# Shaping a minibinder against a ferredoxin

The target is ferredoxin from *Bacteriovorax stolpii*.

Target sequence: MKECIDNCLNCFRVCEEAVSRAIESSNINTEHVKLLQACATICMTSAEFMMIESNYHYDTCGLCAKICRACAKDCENGSEAWMQECYEACTKCAYSCEGMSKMGH

Starting binder: GKKEIAKILVDLLAEVLKDEEFKSEDNRYRALLYYPQIKALEEKGKLSEEARKVLEKLRKSKRFKKFEEKVKKNPEFRKLAEQMELRAKRIFN

Folding the sequences together gives this model.
Amino acid sequence: MKECIDNCLNCFRVCEEAVSRAIESSNINTEHVKLLQACATICMTSAEFMMIESNYHYDTCGLCAKICRACAKDCENGSEAWMQECYEACTKCAYSCEGMSKMGH
Amino acid sequence: GKKEIAKILVDLLAEVLKDEEFKSEDNRYRALLYYPQIKALEEKGKLSEEARKVLEKLRKSKRFKKFEEKVKKNPEFRKLAEQMELRAKRIFN
């Protein structure tokens, strides 16, 4: 639980910053921005559900893992530092959230 | 329980502050994600004696003082701190 809370909180921060960077681009990728926003939202929600010990945190972690995997894929081949940071944070978060989700089965 | 969650958050804050490379902006942002939650749980009496003692040591540290100074001096950090405090009060009321 400790690792998953940490990864979700960090991924929330990284995705929030990534939205700011993506919006500053001269060629804004709207779908990428929407995915980063979704990722930030589900990461914070998953962290809060774990912190309040909601029985639904297994379900939110499952969704968080899916969205983080998609977000990491969008950032995987990015040349910018913020994309590399996003890839790393989302990958770590997806891995820990997948493990957390499986504990509910 | 809430005391176990509080201990998790205190341990995470301690890990961030123990990092020898804690000068980075990322580590200060991470401390900001944990500390408001810890304060909310502390106000609700949800810190065990062990967690309280660790938190007392952390609050005296030079690295924690630098974190507090950053929040005071930087408007963006202050805004995020206030947001995280509001979130913490909502979920730990």

All structures and changes in binding described here are predictions, not measurements.

## The periphery and the contact helices

Trial 1 makes the binder edits E21→D, in a loop, and A51→S, in helix 3, and the modelled interaction gets stronger. Neither position keeps up a contact with the target before or after, so the contacts don't explain the gain. Both edits enter the working design.

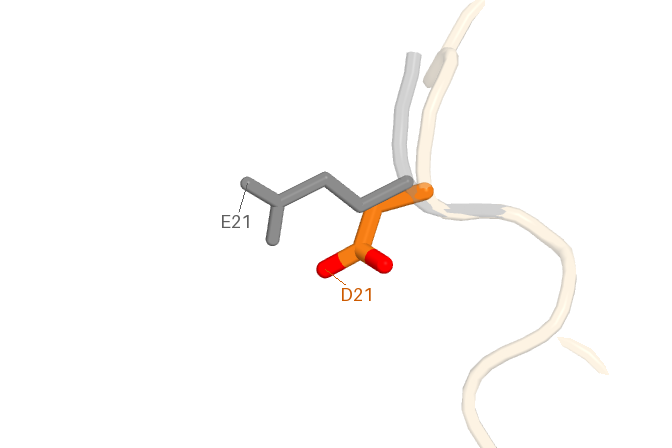
E21→D, with no target residue near enough to draw; close-ups show old side chains in gray, new ones in orange and target residues in blue. Each close-up shows one of several predicted models, with close polar atoms joined by dashes; the text counts only contacts that most of the models share.

Trial 2 pairs L33→Y in helix 2 with R87→L in helix 5 and is predicted to destabilize the complex severely. Binder L33 rests against target L9 and R13, while R87 lies on target M44 and forms a salt bridge with E48. The variant cannot be placed reliably. Leucine cannot make that bridge, and tyrosine may be too bulky, so either edit could be responsible.

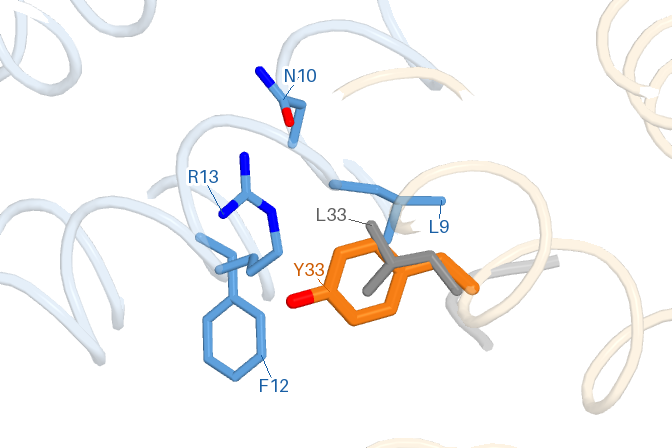
L33→Y beside target L9, N10, F12 and R13.

With I5→A in helix 1 and I91→M in helix 5, trial 3 is expected to be a much weaker binder. Alanine still reaches target M51 but gives up E53, while methionine keeps the contacts with target E48 and I52. Elsewhere, binder Q37 leaves target M51 and binder R90 loses its salt bridge to E48, suggesting that the whole patch loosens.

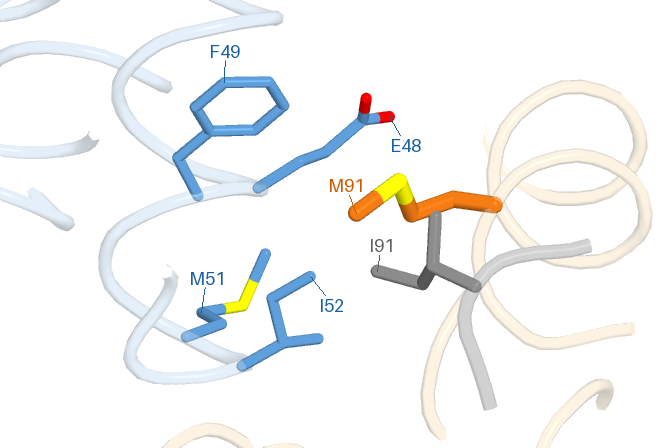
I91→M among target E48, F49, M51 and I52.

## Around target M51 and E53

Trial 4 combines K2→A, I5→F and L33→M, and the modelled interaction gets far weaker. Binder K2, in helix 1, only grazes target residues 51 to 53, whereas I5 and L33 sit snugly in the interface. Reshaping those close fits seems the likelier cause, but there is no dependable bound structure to check.

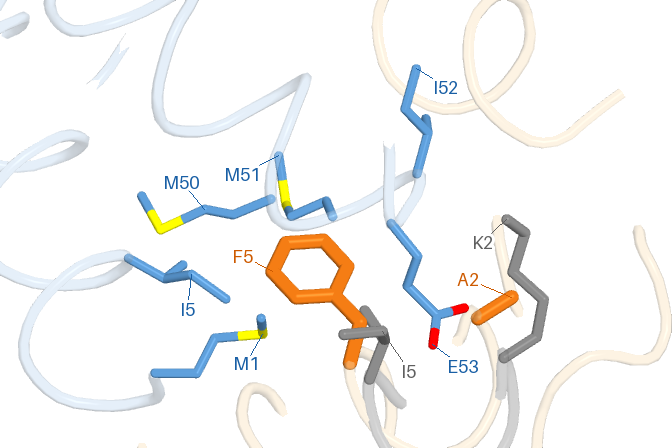
I5→F and K2→A, overlaid on the earlier design's pose, near target M51, I52 and E53.

Trial 5, K2→R and D11→N in helix 1, is expected to give a weaker binder. Arginine brushes only target E53, where lysine also brushed M51 and I52, and position 11 stays at the fringe of target K2. Removing a negative charge near that lysine might cost some attraction, though such faint contacts explain little.

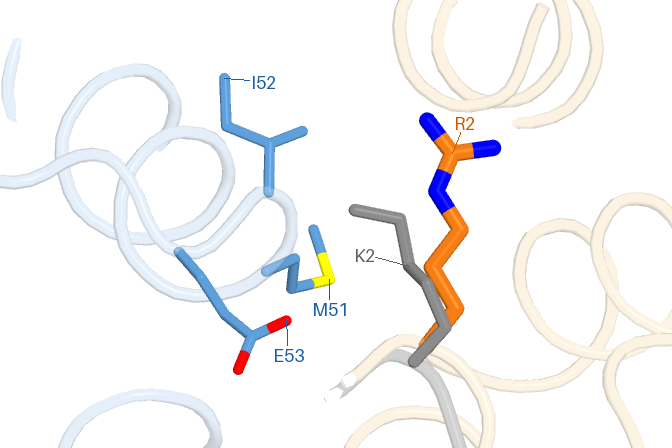
K2→R near target M51, I52 and E53.

In trial 6, I5→Y, R30→H and Q83→R are predicted to destabilize the complex greatly, and no clear binding arrangement emerges. Binder R30, in helix 2, forms a salt bridge with target D6 that a shorter, mostly neutral histidine is unlikely to keep. Tyrosine may also crowd target M51 and E53. Binder Q83, in helix 5, only skims target F12 and E16.

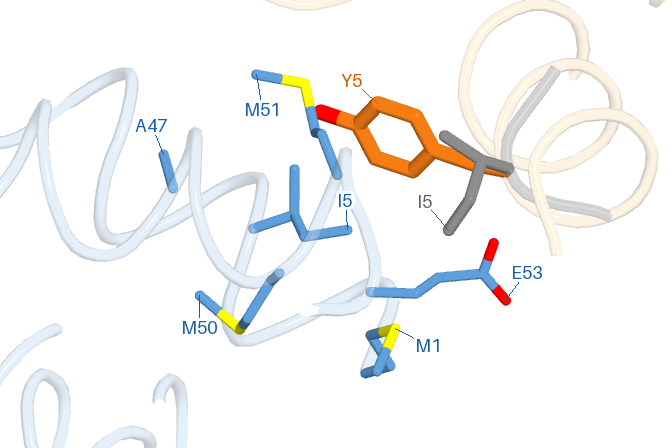
I5→Y, superimposed on the earlier design's pose, near target M50, M51 and E53.

Trial 7 joins K2→R to Q37→H in helix 2, and the result is expected to be a stronger binder. Histidine lies against target M51 as glutamine did, and arginine again just grazes E53. Binder M84 gains contact with target F12, and binder I91 with target M51. Perhaps the flat ring seats the helices better, although neither edit is tested alone. Both join the working design.

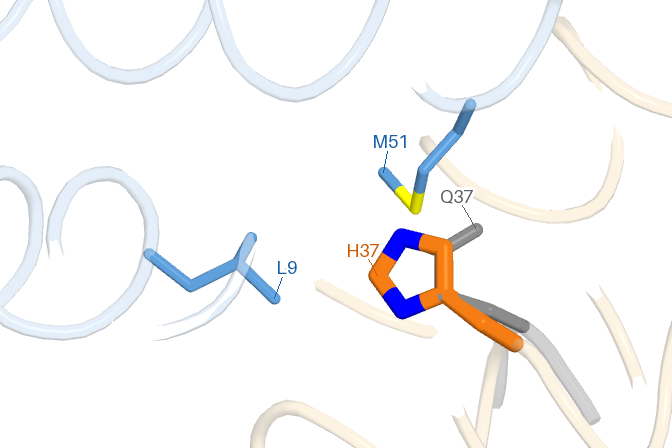
Q37→H with target L9 and M51.

## Helix 1 and its neighbours

Trial 8 brings L9→T, D11→Y and Q83→M, and the modelled interaction weakens sharply. Binder L9, in helix 1, presses on target M51, while the other two positions hardly reach the target. The variant's placement is uncertain, but a smaller, more polar threonine would plausibly cover the methionine less well.

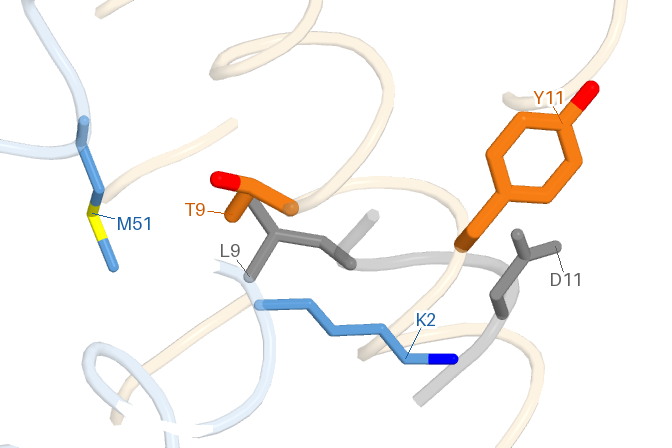
L9→T and D11→Y with target K2 and M51.

D11→N, H37→R and E76→Y make up trial 9, which is expected to be a far weaker binder. Arginine keeps target M51 and adds a salt bridge to E48, tyrosine removes a helix 5 negative charge near target E17, and N11 still skims target K2. Binder Y29 and L33 gain contacts too. However, binder Y34 loses its packing against target D6, and I91 against M51. That packing may matter more than the improved charge pairing.

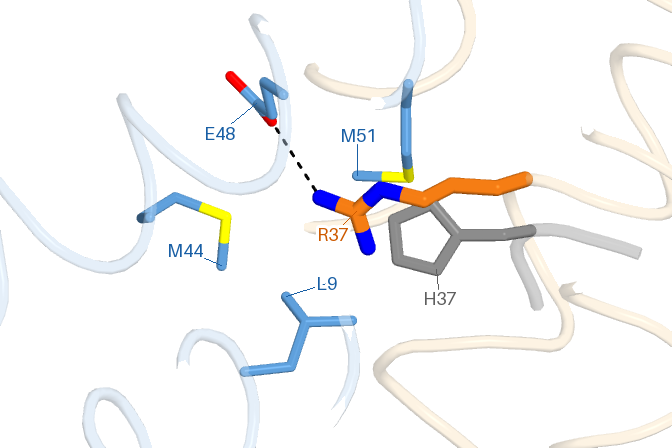
H37→R among target L9, M44, E48 and M51.

Trial 10 makes G1→S and L12→I, which are predicted to destabilize the complex badly. Binder G1, just ahead of helix 1, hydrogen-bonds through its backbone to target E53, and L12 nestles against target K2 and D6. With no trustworthy structure for the variant, one can only infer that glycine's flexibility or leucine's shape matters.

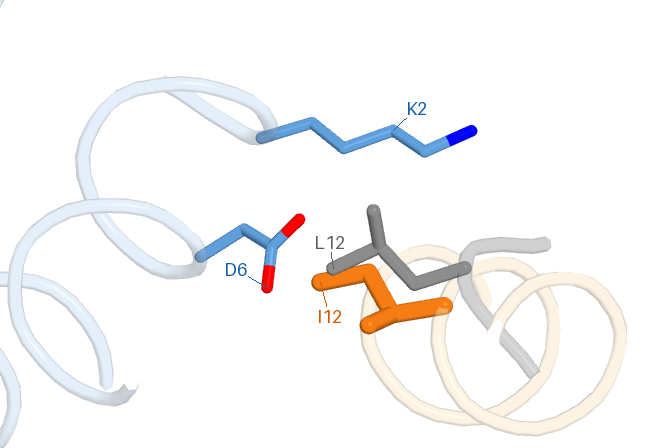
L12→I beside target K2 and D6.

In trial 11, G1→Y and R90→S make the modelled interaction much weaker. Binder R90, in helix 5, has no lasting contact in the working design, so suspicion falls on a bulky ring disturbing the backbone bond to target E53. The variant has no convincing bound position to confirm this.

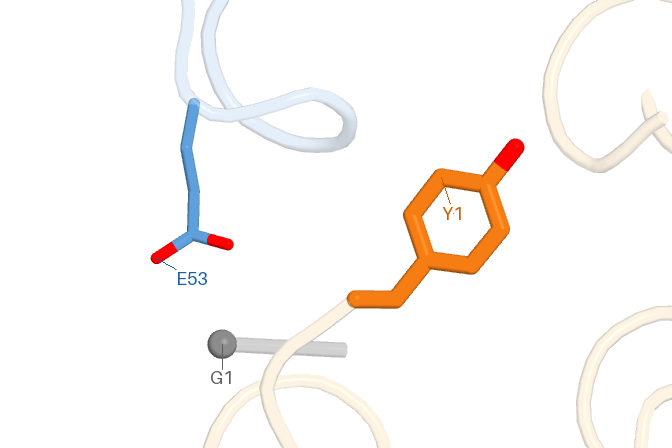
G1→Y, laid over the earlier design's pose, next to target E53.

## Helices 2 and 5, around target L9 and F12

Trial 12 introduces Q83→W and F92→Y in helix 5 and is expected to yield a much weaker binder. Tryptophan adds bulk where glutamine only skirted target F12 and E16, and tyrosine adds a hydroxyl to a ring resting on target M51. Either could spoil the fit, and how the variant would sit is unresolved.

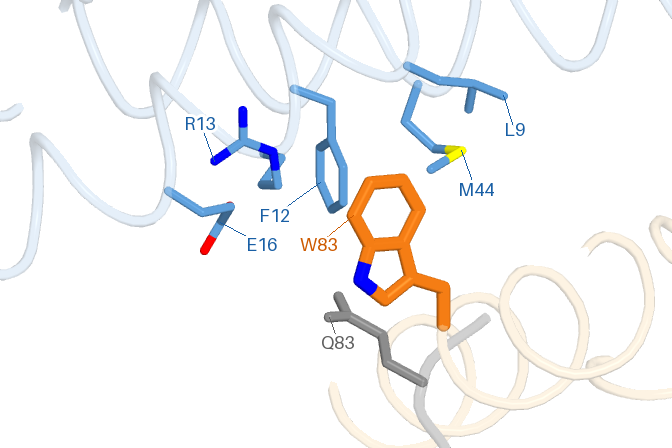
Q83→W near target F12, R13, E16 and M44.

Trial 13, with L9→Y, L33→F and I91→V, is predicted to destabilize the complex heavily. Larger rings replace the binder leucines facing target M51 and target L9 and R13, while valine shortens the side chain touching target E48, M51 and I52. No reliable complex results, possibly through crowding in some places and a gap in another.

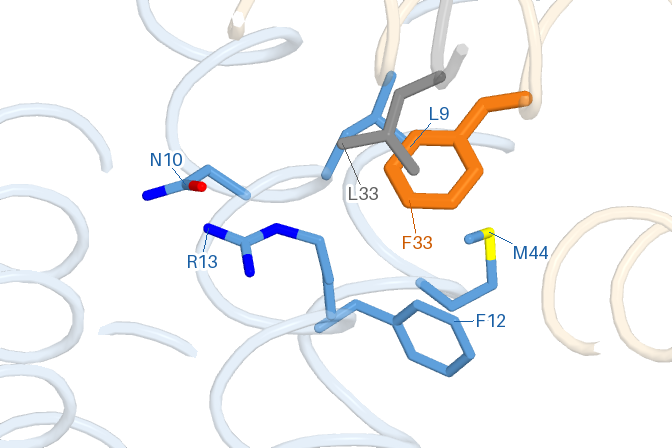
L33→F surrounded by target L9, N10, F12, R13 and M44.

Trial 14, with K18→S, L80→F and Q83→E, is predicted to stabilize the complex. In helix 5, position 80 trades leucine's contact with target R13 for phenylalanine's with F12, a plausibly favorable pairing of aromatic rings. Binder E83 only brushes F12, position 18 in helix 1 remains without a steady partner, and binder E76 no longer sits close to target E17. The credit cannot be divided, and all three edits enter the working design.

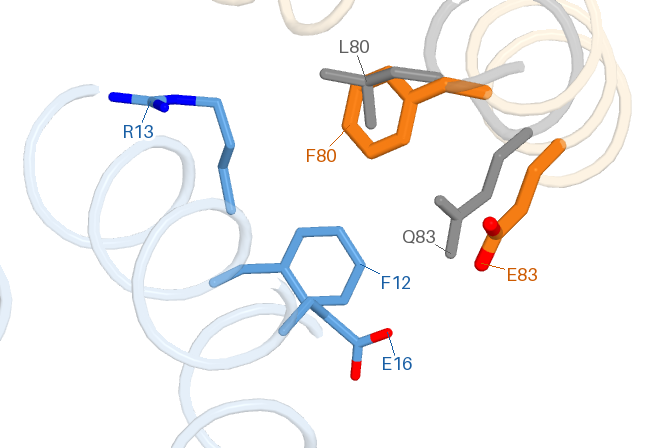
L80→F and Q83→E with target F12, R13 and E16.

Y34→L and R90→P, in trial 15, leave the modelled interaction far weaker. Leucine in helix 2 keeps target L9 but loses tyrosine's hydrogen bond and packing with D6. Proline drops a glancing contact with target E48 and may distort helix 5. New contacts, including a hydrogen bond from binder H37 to E48, apparently fail to compensate as binder L33, M84 and I91 slip off target R13, M44 and M51, respectively.

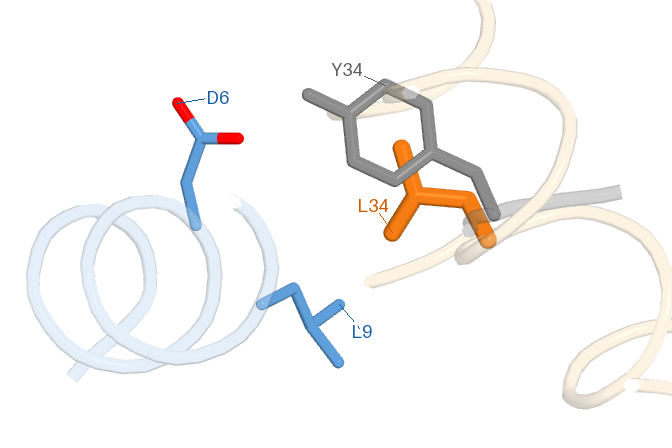
Y34→L beside target D6 and L9.

Trial 16 carries L12→V, L33→K and R87→F and is expected to be a far weaker binder. Its bound arrangement is unclear, but each edit has a possible cost. Valine has less reach toward target K2 and D6, lysine brings positive charge beside target L9 and R13, and phenylalanine cannot form the salt bridge to target E48.

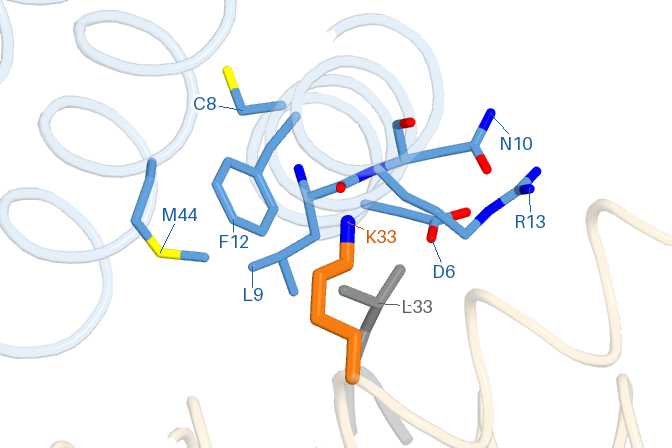
L33→K, overlaid on the earlier design's pose, near target L9, F12 and R13.

In trial 17, F80→N and R90→K are predicted to destabilize the complex greatly. The small, polar asparagine loses target F12, and lysine loses arginine's faint touch on E48. Binder M84 also leaves F12, while L33 and Y34 lose packing against target R13 and D6. This fits a supporting role for the ring at 80, without isolating it.

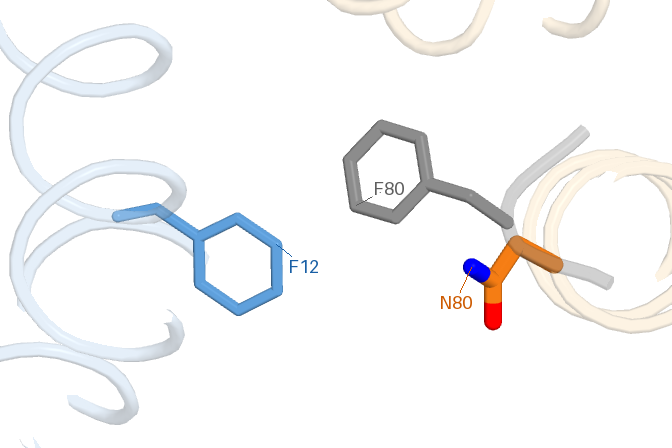
F80→N next to target F12.

## What this ferredoxin wants from a binder

The best design comes from trial 14 and is expected to be a much stronger binder than the start, with a confidently predicted interface. It carries K2→R, K18→S, E21→D, Q37→H, A51→S, L80→F and Q83→E.

Final binder: GRKEIAKILVDLLAEVLSDEDFKSEDNRYRALLYYPHIKALEEKGKLSEESRKVLEKLRKSKRFKKFEEKVKKNPEFRKFAEEMELRAKRIFN

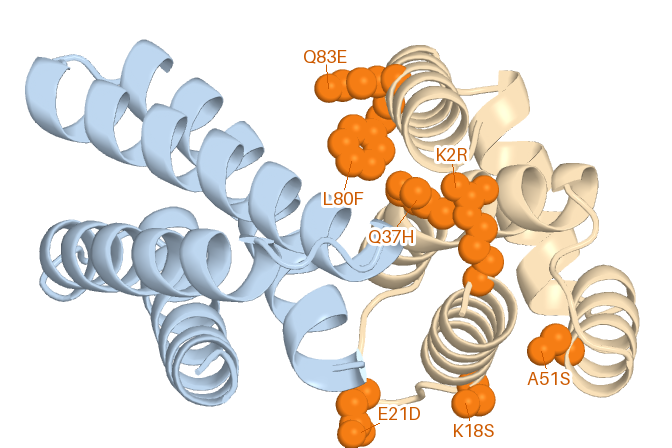
The final complex, with the target in pale blue, the binder in pale orange and side chains that differ from the start as orange spheres.

The predictions favor a close, mostly nonpolar cover for target M51, supplied by binder I5, L9, H37, I91 and F92. They also favor binder L33 against target L9 and R13, and an aromatic F80 with M84 against target F12.

Around that core, the favored design matches the target's charges. Binder R30 and the hydrogen-bonding Y34 meet target D6, R87 meets target E48, and D26 meets target R13. Binder E15 pairs with target K2, which I8 and L12 also flank, and the G1 backbone bonds to target E53.

Because edits came in groups, the warnings apply to combinations. The predictions disfavor those that put aromatic rings at binder positions 5, 9 or 33, trim well-fitted nonpolar side chains, or remove the polar partners at 30, 34 and 87. They favor preserving the existing packing, even when an alternative offers a new salt bridge or hydrogen bond.